# Editing a minibinder against a phosphate transporter's binding protein

A phenylalanine on a helix is the only aromatic residue at the site considered here. It belongs to the target, a phosphate ABC transporter substrate-binding protein from Gammaproteobacteria. The binder is an 80-residue helical minibinder.

Target sequence: MKKLLTLMAATFISFNAAAGMVVIGNSAGVDALTNADVKKLFMGKSNQLGNGSKAQIIELVDGAAGRIAFHEVATGRSESQLQSVWARLVFTGKAEAPVQVADYSAVINQVATNANAIGYVDEAALTGDVKVLLKY

Starting binder: DIKKIEKKIDKLIEEAEKLIKKLEKSPKFRKEVKHAKKVLSVFKRYYRTDPNEEELEEIKDMLKKLIKKLKKLEKELKNS

This is the structural model for those sequences.
Amino acid sequence: MKKLLTLMAATFISFNAAAGMVVIGNSAGVDALTNADVKKLFMGKSNQLGNGSKAQIIELVDGAAGRIAFHEVATGRSESQLQSVWARLVFTGKAEAPVQVADYSAVINQVATNANAIGYVDEAALTGDVKVLLKY
Amino acid sequence: DIKKIEKKIDKLIEEAEKLIKKLEKSPKFRKEVKHAKKVLSVFKRYYRTDPNEEELEEIKDMLKKLIKKLKKLEKELKNS
């Protein structure tokens, strides 16, 4: 028996951890959101957190890798599709555009200081200041 | 032709910016001007996503509607 082949197979534990994306919220806010809830909120189809409060959506800036990765799993929308949706909502006055921040640290800060804020980060960026609402 | 549509969009954005700047000088339509600035901002972001031809036509048409609204406000300002 060739132990070399067995060793090569063992080294093929390929880590397909493409994105440990999590949706986060304020520690004083809601405890969890469903996949459907998150999709509706980040598409502007709802602004309701489910606890009677209006959500404040926190996004990374346009073109950020984390923004693209998040929407791939959360909404299934490309950058142009997202901008189309929000442009129409804003034009008709049905919603206000999300707050945009530069990085995950800024997302955490916004969420930690605003009871109704929700955002997303890579799981590796989590701190104890915020609550995980959904894990992908 | 994508380049032709893009040139039209560039001109419409410039025209919208000029109208907004003119209307900002008066407090009469402060709320409407604030909304128009938000609308222009989101369409400029959409435009930067390298949209396909159908999406570019949508941006063009919506910018035309915005300009029509702004010109109406400009006319009302002159008549007040």
């Amino acid at each position: 028996m060739k132990k070399l082949l067995t060793l090569m197979a063992a080294t093929f534990i390929s880590f397909n951890a493409a994105a440990g994306m999590v949706v986060i919220g304020n520690s004083a806010g809601v405890d969890a959101l469903t996949n459907a809830d998150v999709k509706k909120l980040f598409m502007g189809k709802s602004n309701q957190l489910g606890n009677g409060s209006k959500a404040q959506i926190i996004e990374l800036v346009d073109g950020a890798a984390g923004r693209i990765a998040f929407h791939e799993v959360a909404t299934g929308r490309s950058e142009s599709q997202l901008q189309s949706v929000w442009a129409r909502l804003v034009f008709t006055g049905k919603a206000e555009a999300p707050v945009q921040v530069a990085d995950y640290s800024a997302v955490i800060n916004q969420v930690a200081t605003n009871a109704n804020a929700i955002g997303y980060v890579d799981e590796a960026a989590l701190t104890g200041d915020v609550k995980v609402l959904l894990k992908y | 032709d994508i380049k032709k549509i893009e040139k039209k969009i560039d001109k419409l954005i410039e025209e919208a910016e000029k109208l907004i700047k003119k209307l900002e000088k008066s407090p009469k339509f402060r709320k409407e001007v604030k909304h128009a600035k938000k609308v222009l901002s989101v369409f400029k972001r959409y435009y930067r996503t390298d949209p396909n031809e159908e999406e570019l036509e949508e941006i063009k048409d919506m910018l035309k509607k915005l300009i029509k609204k702004l010109k109406k406000l400009e006319k009302e300002l002159k008549n007040s």

All structures and binding effects here are computed, not measured, and may be mistaken. Each step edits the reference, meaning the best design so far, and is compared with it.

## The binder's second and third helices

Step 1 is E58G, in the binder's third helix. The starting design has no reliable placement on the target, so no contacts can be assigned to E58. Where E58G is made, predicted affinity slips, and the edit is dropped. The variant cannot be placed either. Glycine tends to loosen a helix, which may be part of the cost.

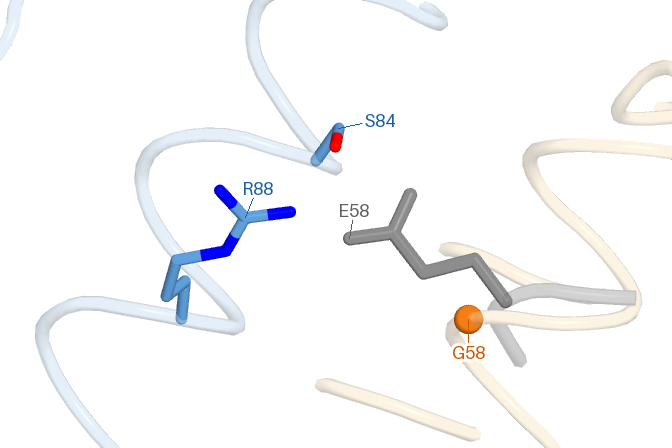
E58G near target S84 and R88, with the old side chain in gray, the new one in orange and target residues in blue. The close-ups each come from a single predicted structure, whose polar contacts are dashed; a bond that most other predictions lack is treated as absent in the text.

Step 2 is M62L, a turn further along the same helix, where the methionine has no known partner. Built from the reference, the M62L variant is the weaker predicted binder and is set aside. Its position stays uncertain, so contacts cannot explain why a branched hydrophobic side chain does worse than a flexible one.

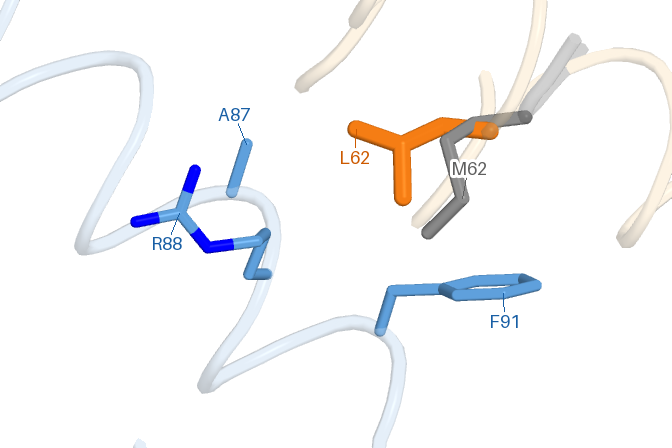
M62L, with target A87, R88 and F91.

Step 3, H35F, replaces a second-helix histidine whose contacts are likewise undefined. Think of H35F as a downgrade to predicted binding; H35 stays. No dependable complex emerges. Phenylalanine keeps a ring but cannot make histidine's hydrogen bonds, a possible reason for the loss.

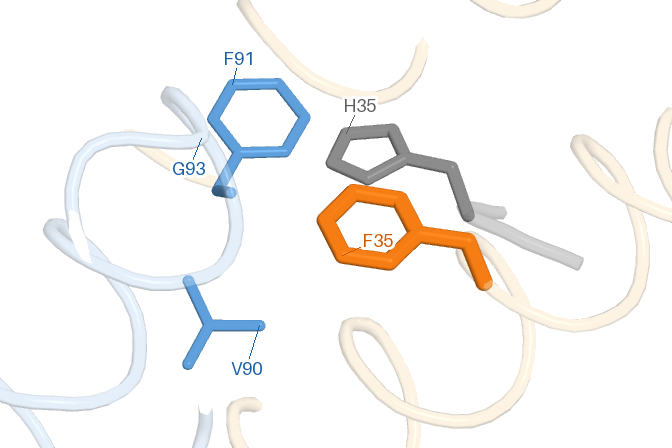
H35F, with target V90, F91 and G93.

Step 4 pairs R45K in the second helix with E58Y in the third, neither old residue having an assignable contact. Annotation for the binder: the pair is predicted to make it bind worse, and is discarded. The variant shortens a basic side chain and trades an acid for a ring, but it docks ambiguously and the effects cannot be separated.

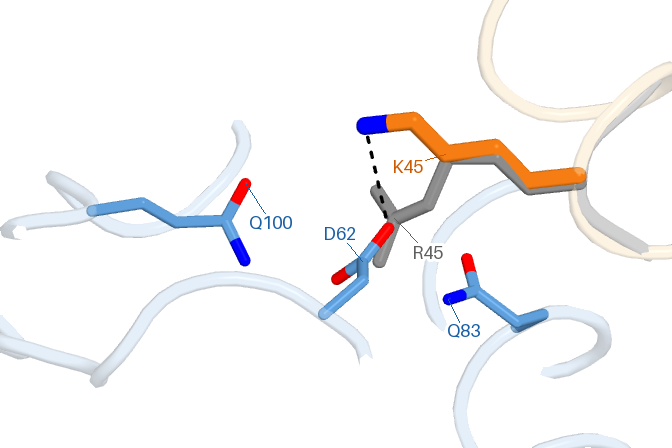
R45K near target D62, Q83 and Q100, with the old binder laid onto the new pose.

Step 5 combines Y46T in the second helix with E58S. What the tyrosine and glutamate touch is unresolved. Put simply, these edits make the modelled binder stick less tightly, and the reference stands. There is again no trustworthy interface to inspect. Both new residues are smaller and modest helix formers, so either could contribute.

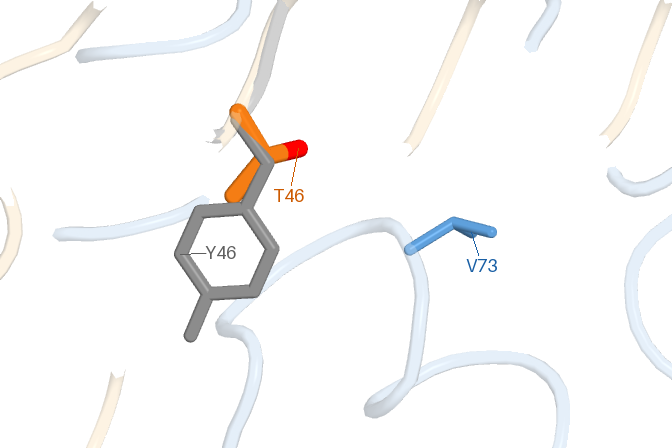
Y46T near target V73, with the old binder laid onto the new pose.

Step 6 joins R45K to E55R, a charge reversal early in the third helix, still with no defined contacts for the old residues. The double substitution reduces predicted affinity and is not kept. The variant finds no clear seat on the target, leaving the cause open.

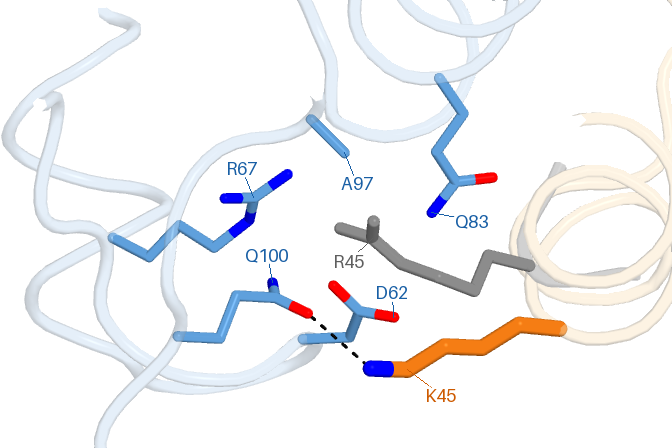
R45K, with target D62, R67, Q83, A97 and Q100.

Step 7 makes E58D and L66I, both at third-helix residues without known partners. Where these edits are made, computed affinity falls, and both are dropped. Placement remains doubtful. Aspartate and isoleucine each favor helices less than the residues they replace, which may matter even though charge is unchanged.

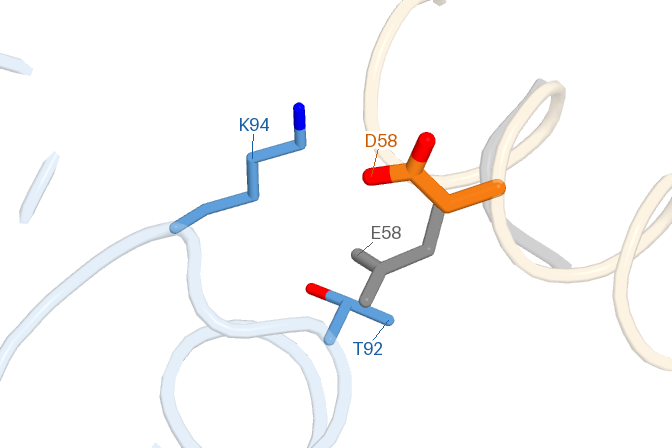
E58D near target T92 and K94, with the old binder laid onto the new pose.

Step 8 is V42A, trimming a second-helix valine with no assignable contacts. The V42A variant is the stronger predicted binder and becomes the reference. The binder now takes a well-defined position, with A42 resting against target A87 and V90. Alanine probably lets the helix approach this hydrophobic patch more closely than branched valine does, and it is also the better helix former.

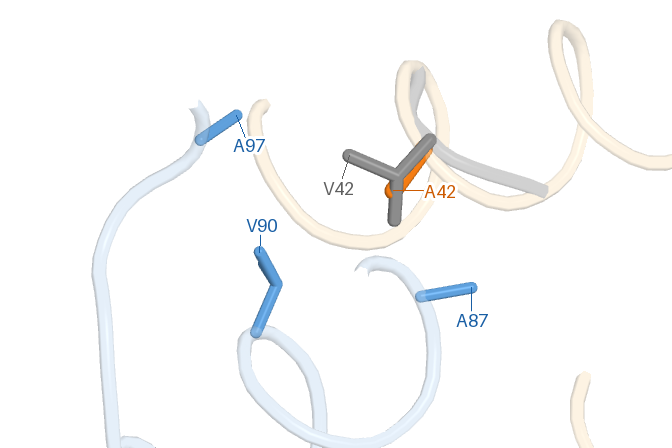
V42A, with target A87, V90 and A97.

## The binder's loop and the polar end of the site

Step 9 brings D10K in the first helix and T49H in the loop between the second and third. Binder D10 has no lasting contact with the target, while T49 lies against target E79, S80 and Q83. Think of the pair as an upgrade to predicted binding; both edits carry forward. K10 also stays off the interface, while H49 hydrogen-bonds to target D62 and touches D62 and Q83. The new bond may help, but so may the change in overall charge, and neither edit is tested alone.

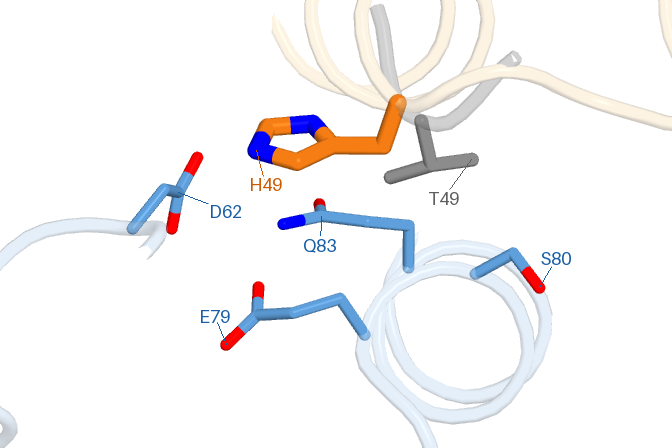
T49H, with target D62, E79, S80 and Q83.

Step 10 is E55Q, at a third-helix glutamate that hydrogen-bonds to target S80. Annotation for the binder: E55Q is expected to make it bind better, and joins the reference. Q55 keeps the bond to S80, so the contacts alone do not explain the gain. Perhaps a neutral amide is easier to bury, or sits more comfortably near the target's acidic E79.

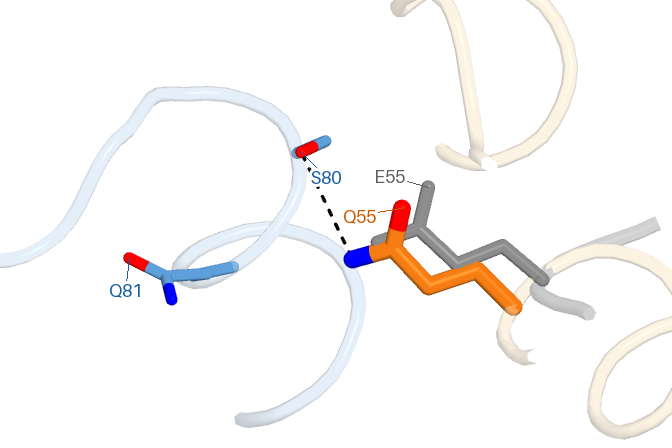
E55Q, with target S80 and Q81.

## The patch around target F91

Step 11 makes K38I and F43H in the second helix. Binder K38 forms a salt bridge with target E96, and F43 leans on target A87 and F91. Put simply, the edited binder is predicted to stick far less tightly, and is discarded. It no longer settles into a credible complex. Removing a charge pair and putting a polar ring against a hydrophobic patch could each do harm, and this step cannot tell them apart.

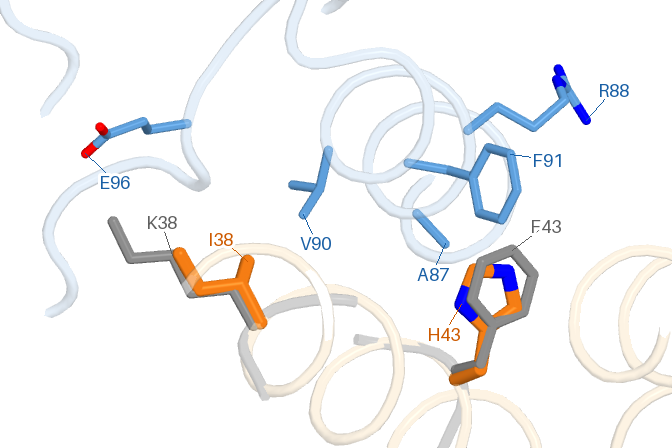
F43H and K38I near target A87, R88, V90, F91 and E96, with the variant laid onto the earlier design's pose.

Step 12 is F43I alone, replacing the ring that meets target A87 and F91. The F43I substitution is about neutral for predicted affinity, so the reference keeps F43. I43 makes no persistent contact with the target. Elsewhere, binder Y46 picks up target A87 and binder M62 picks up target R88, while H49 loses its hydrogen bond to target D62. Neighbors seem able to compensate for the missing ring, at least when its replacement is hydrophobic.

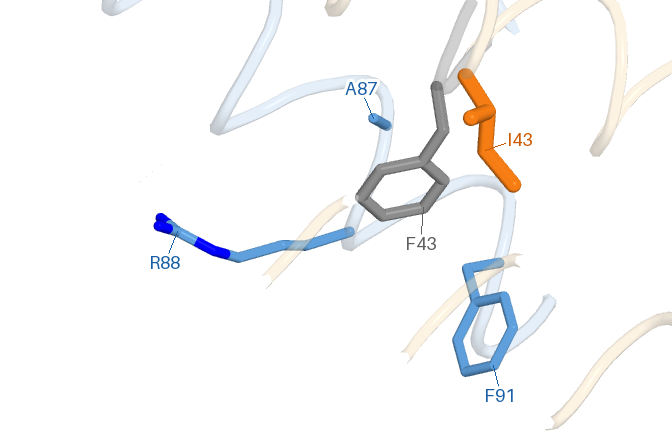
F43I, with target A87, R88 and F91.

Step 13 combines M62T and L66F in the third helix. Binder M62 sits against target F91, which L66 only grazes. Where both edits are made, predicted affinity plunges, and neither is kept. The binder loses its defined placement. Threonine may give up hydrophobic cover and helix stability, or the larger phenylalanine may crowd its surroundings.

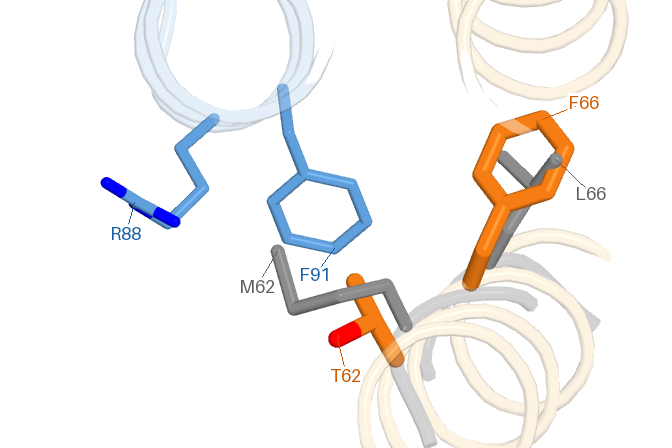
M62T and L66F near target R88 and F91, with the variant laid onto the earlier design's pose.

## Around target D62, Q83 and S84

Step 14 is R45N. The binder's arginine lies along target D62 and Q83, forms a salt bridge with D62 and hydrogen-bonds to Q83 and Q100, though it also comes near the positive target R67. Built from the reference, the R45N variant is the weaker binder in prediction, so R45 stays. N45 hydrogen-bonds to D62 and Q83 but cannot form the salt bridge. Binder K69 gains contact with target F91, while A42 loses target V90 and H49 loses its bond to D62. The shorter, neutral side chain appears to be only a partial substitute.

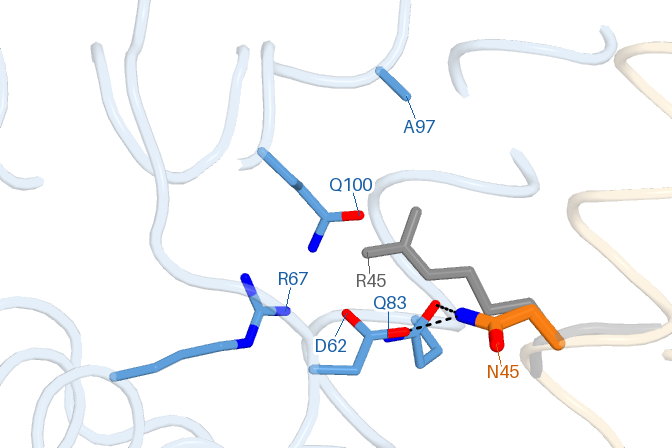
R45N, with target D62, R67, Q83, A97 and Q100.

Step 15 is E58L. In the current reference, binder E58 hydrogen-bonds to target S84 and lies against target R88 in a salt bridge. Think of E58L as a large downgrade to predicted binding; it is dropped. The variant has no reliable position on the target. Leucine suits a helix well, so the loss of the polar interactions is the likelier cause.

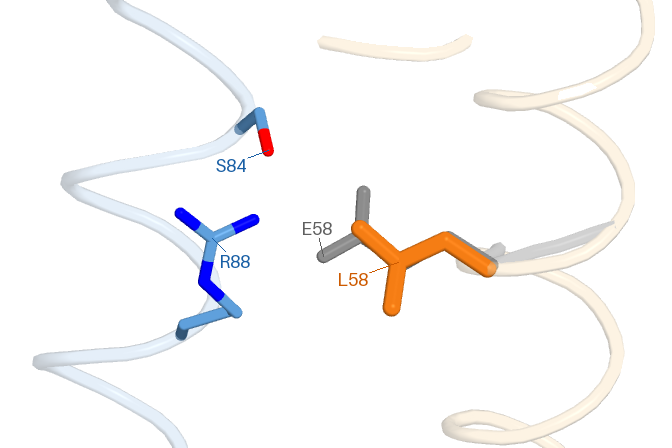
E58L near target S84 and R88, with the variant laid onto the earlier design's pose.

Step 16, E58R, reverses the charge of that same partner of target S84 and R88. Annotation for the binder: E58R makes its modelled binding far worse, and E58 is retained. Docking again becomes ambiguous. Arginine cannot accept a hydrogen bond as glutamate does, and it probably repels R88. Together with the leucine and glycine results, this suggests that the position needs glutamate's acidic group.

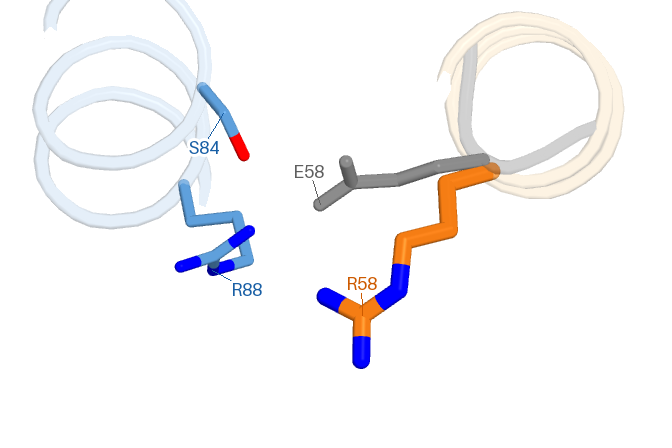
E58R near target S84 and R88, with the variant laid onto the earlier design's pose.

Step 17 pairs H49S in the loop with E57K in the third helix. Binder H49 touches target D62 and Q83 and hydrogen-bonds to D62, while E57 has no stable partner on the target. Put simply, the pair is predicted to make the binder stick much more tightly, and it enters the reference. S49 nestles against target E79, S80 and Q83, as threonine once did, and K57 stays clear of the interface. Binder K69 gains contact with target F91 as M62 loses it.

The histidine's bond to D62 is evidently dispensable. A small serine may seat the loop better, or K57 may act through charge or helix stability. As in step 9, a loop edit comes with an acid-to-lysine edit, so neither can take the credit alone.

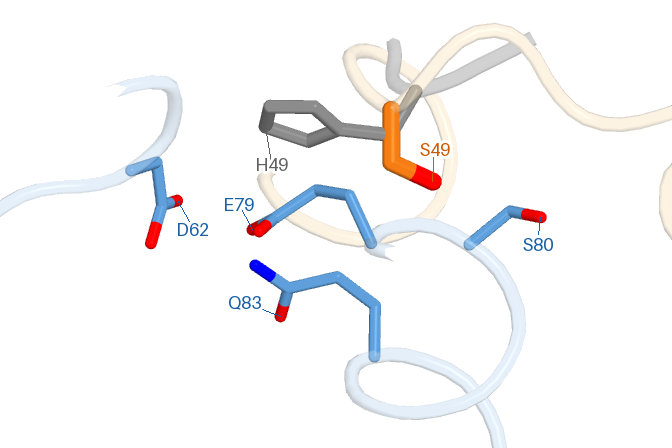
H49S, with target D62, E79, S80 and Q83.

Step 18 is R45I. Binder R45 now forms its salt bridge with target D62 and rests on Q83, still close to target R67. The R45I substitution sharply reduces predicted affinity and is not kept. No convincing complex remains. Isoleucine offers neither charge nor side-chain hydrogen bonds to this polar surface, which may be why it costs more than asparagine does in step 14.

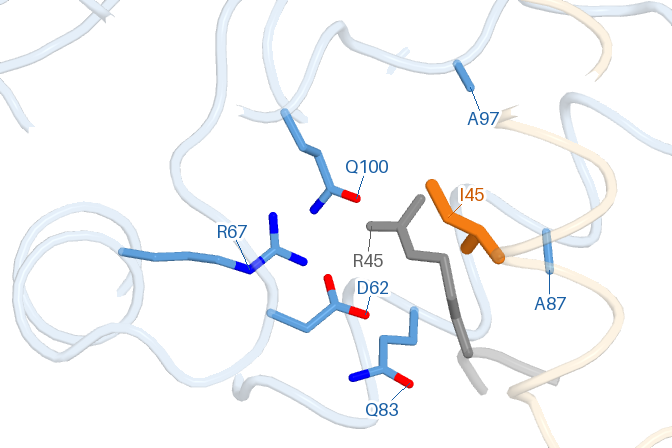
R45I, with target D62, R67, Q83, A87, A97 and Q100.

## The whole interface

The best design is the one from step 17, carrying D10K, V42A, T49S, E55Q and E57K relative to the start. Its predicted binding is far better than the starting design's, and its interface is modelled with confidence.

Final binder: DIKKIEKKIKKLIEEAEKLIKKLEKSPKFRKEVKHAKKVLSAFKRYYRSDPNEEQLKEIKDMLKKLIKKLKKLEKELKNS

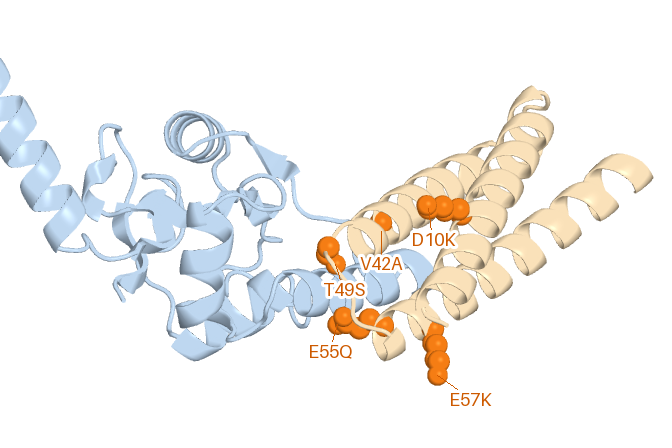
The final complex, with the target in pale blue, the binder in pale orange and side chains that differ from the start as orange spheres.

The predictions favor a close hydrophobic fit over target A87, V90 and F91. Binder V39, A42 and F43 supply it, with K65 and K69 also lying against F91. Position 42 does better with small alanine than with valine, while position 43 accepts isoleucine as well as phenylalanine. At the rim, binder H35 hydrogen-bonds to the backbone of target V90, and binder K38 pairs with target E96.

Along the polar stretch, they favor arginine at binder position 45, reaching target D62 and Q83, and glutamate at 58, bonding to target S84. The glutamate's earlier salt bridge to target R88 is not among the final contacts. Binder Y46 covers target Q83, S84 and A87 and also bonds to S84. Neutral glutamine is preferred to glutamate at 55, opposite target S80. Serine at 49 and lysines at 10 and 57 belong to the best design, though their separate contributions are unknown.

The predictions argue most clearly against a hydrophobic replacement at binder position 45 or 58, and against a positive charge at 58. Asparagine at 45 also loses ground, as do E58G, H35F and M62L in the starting design. K38I with F43H, and M62T with L66F, are combinations to avoid.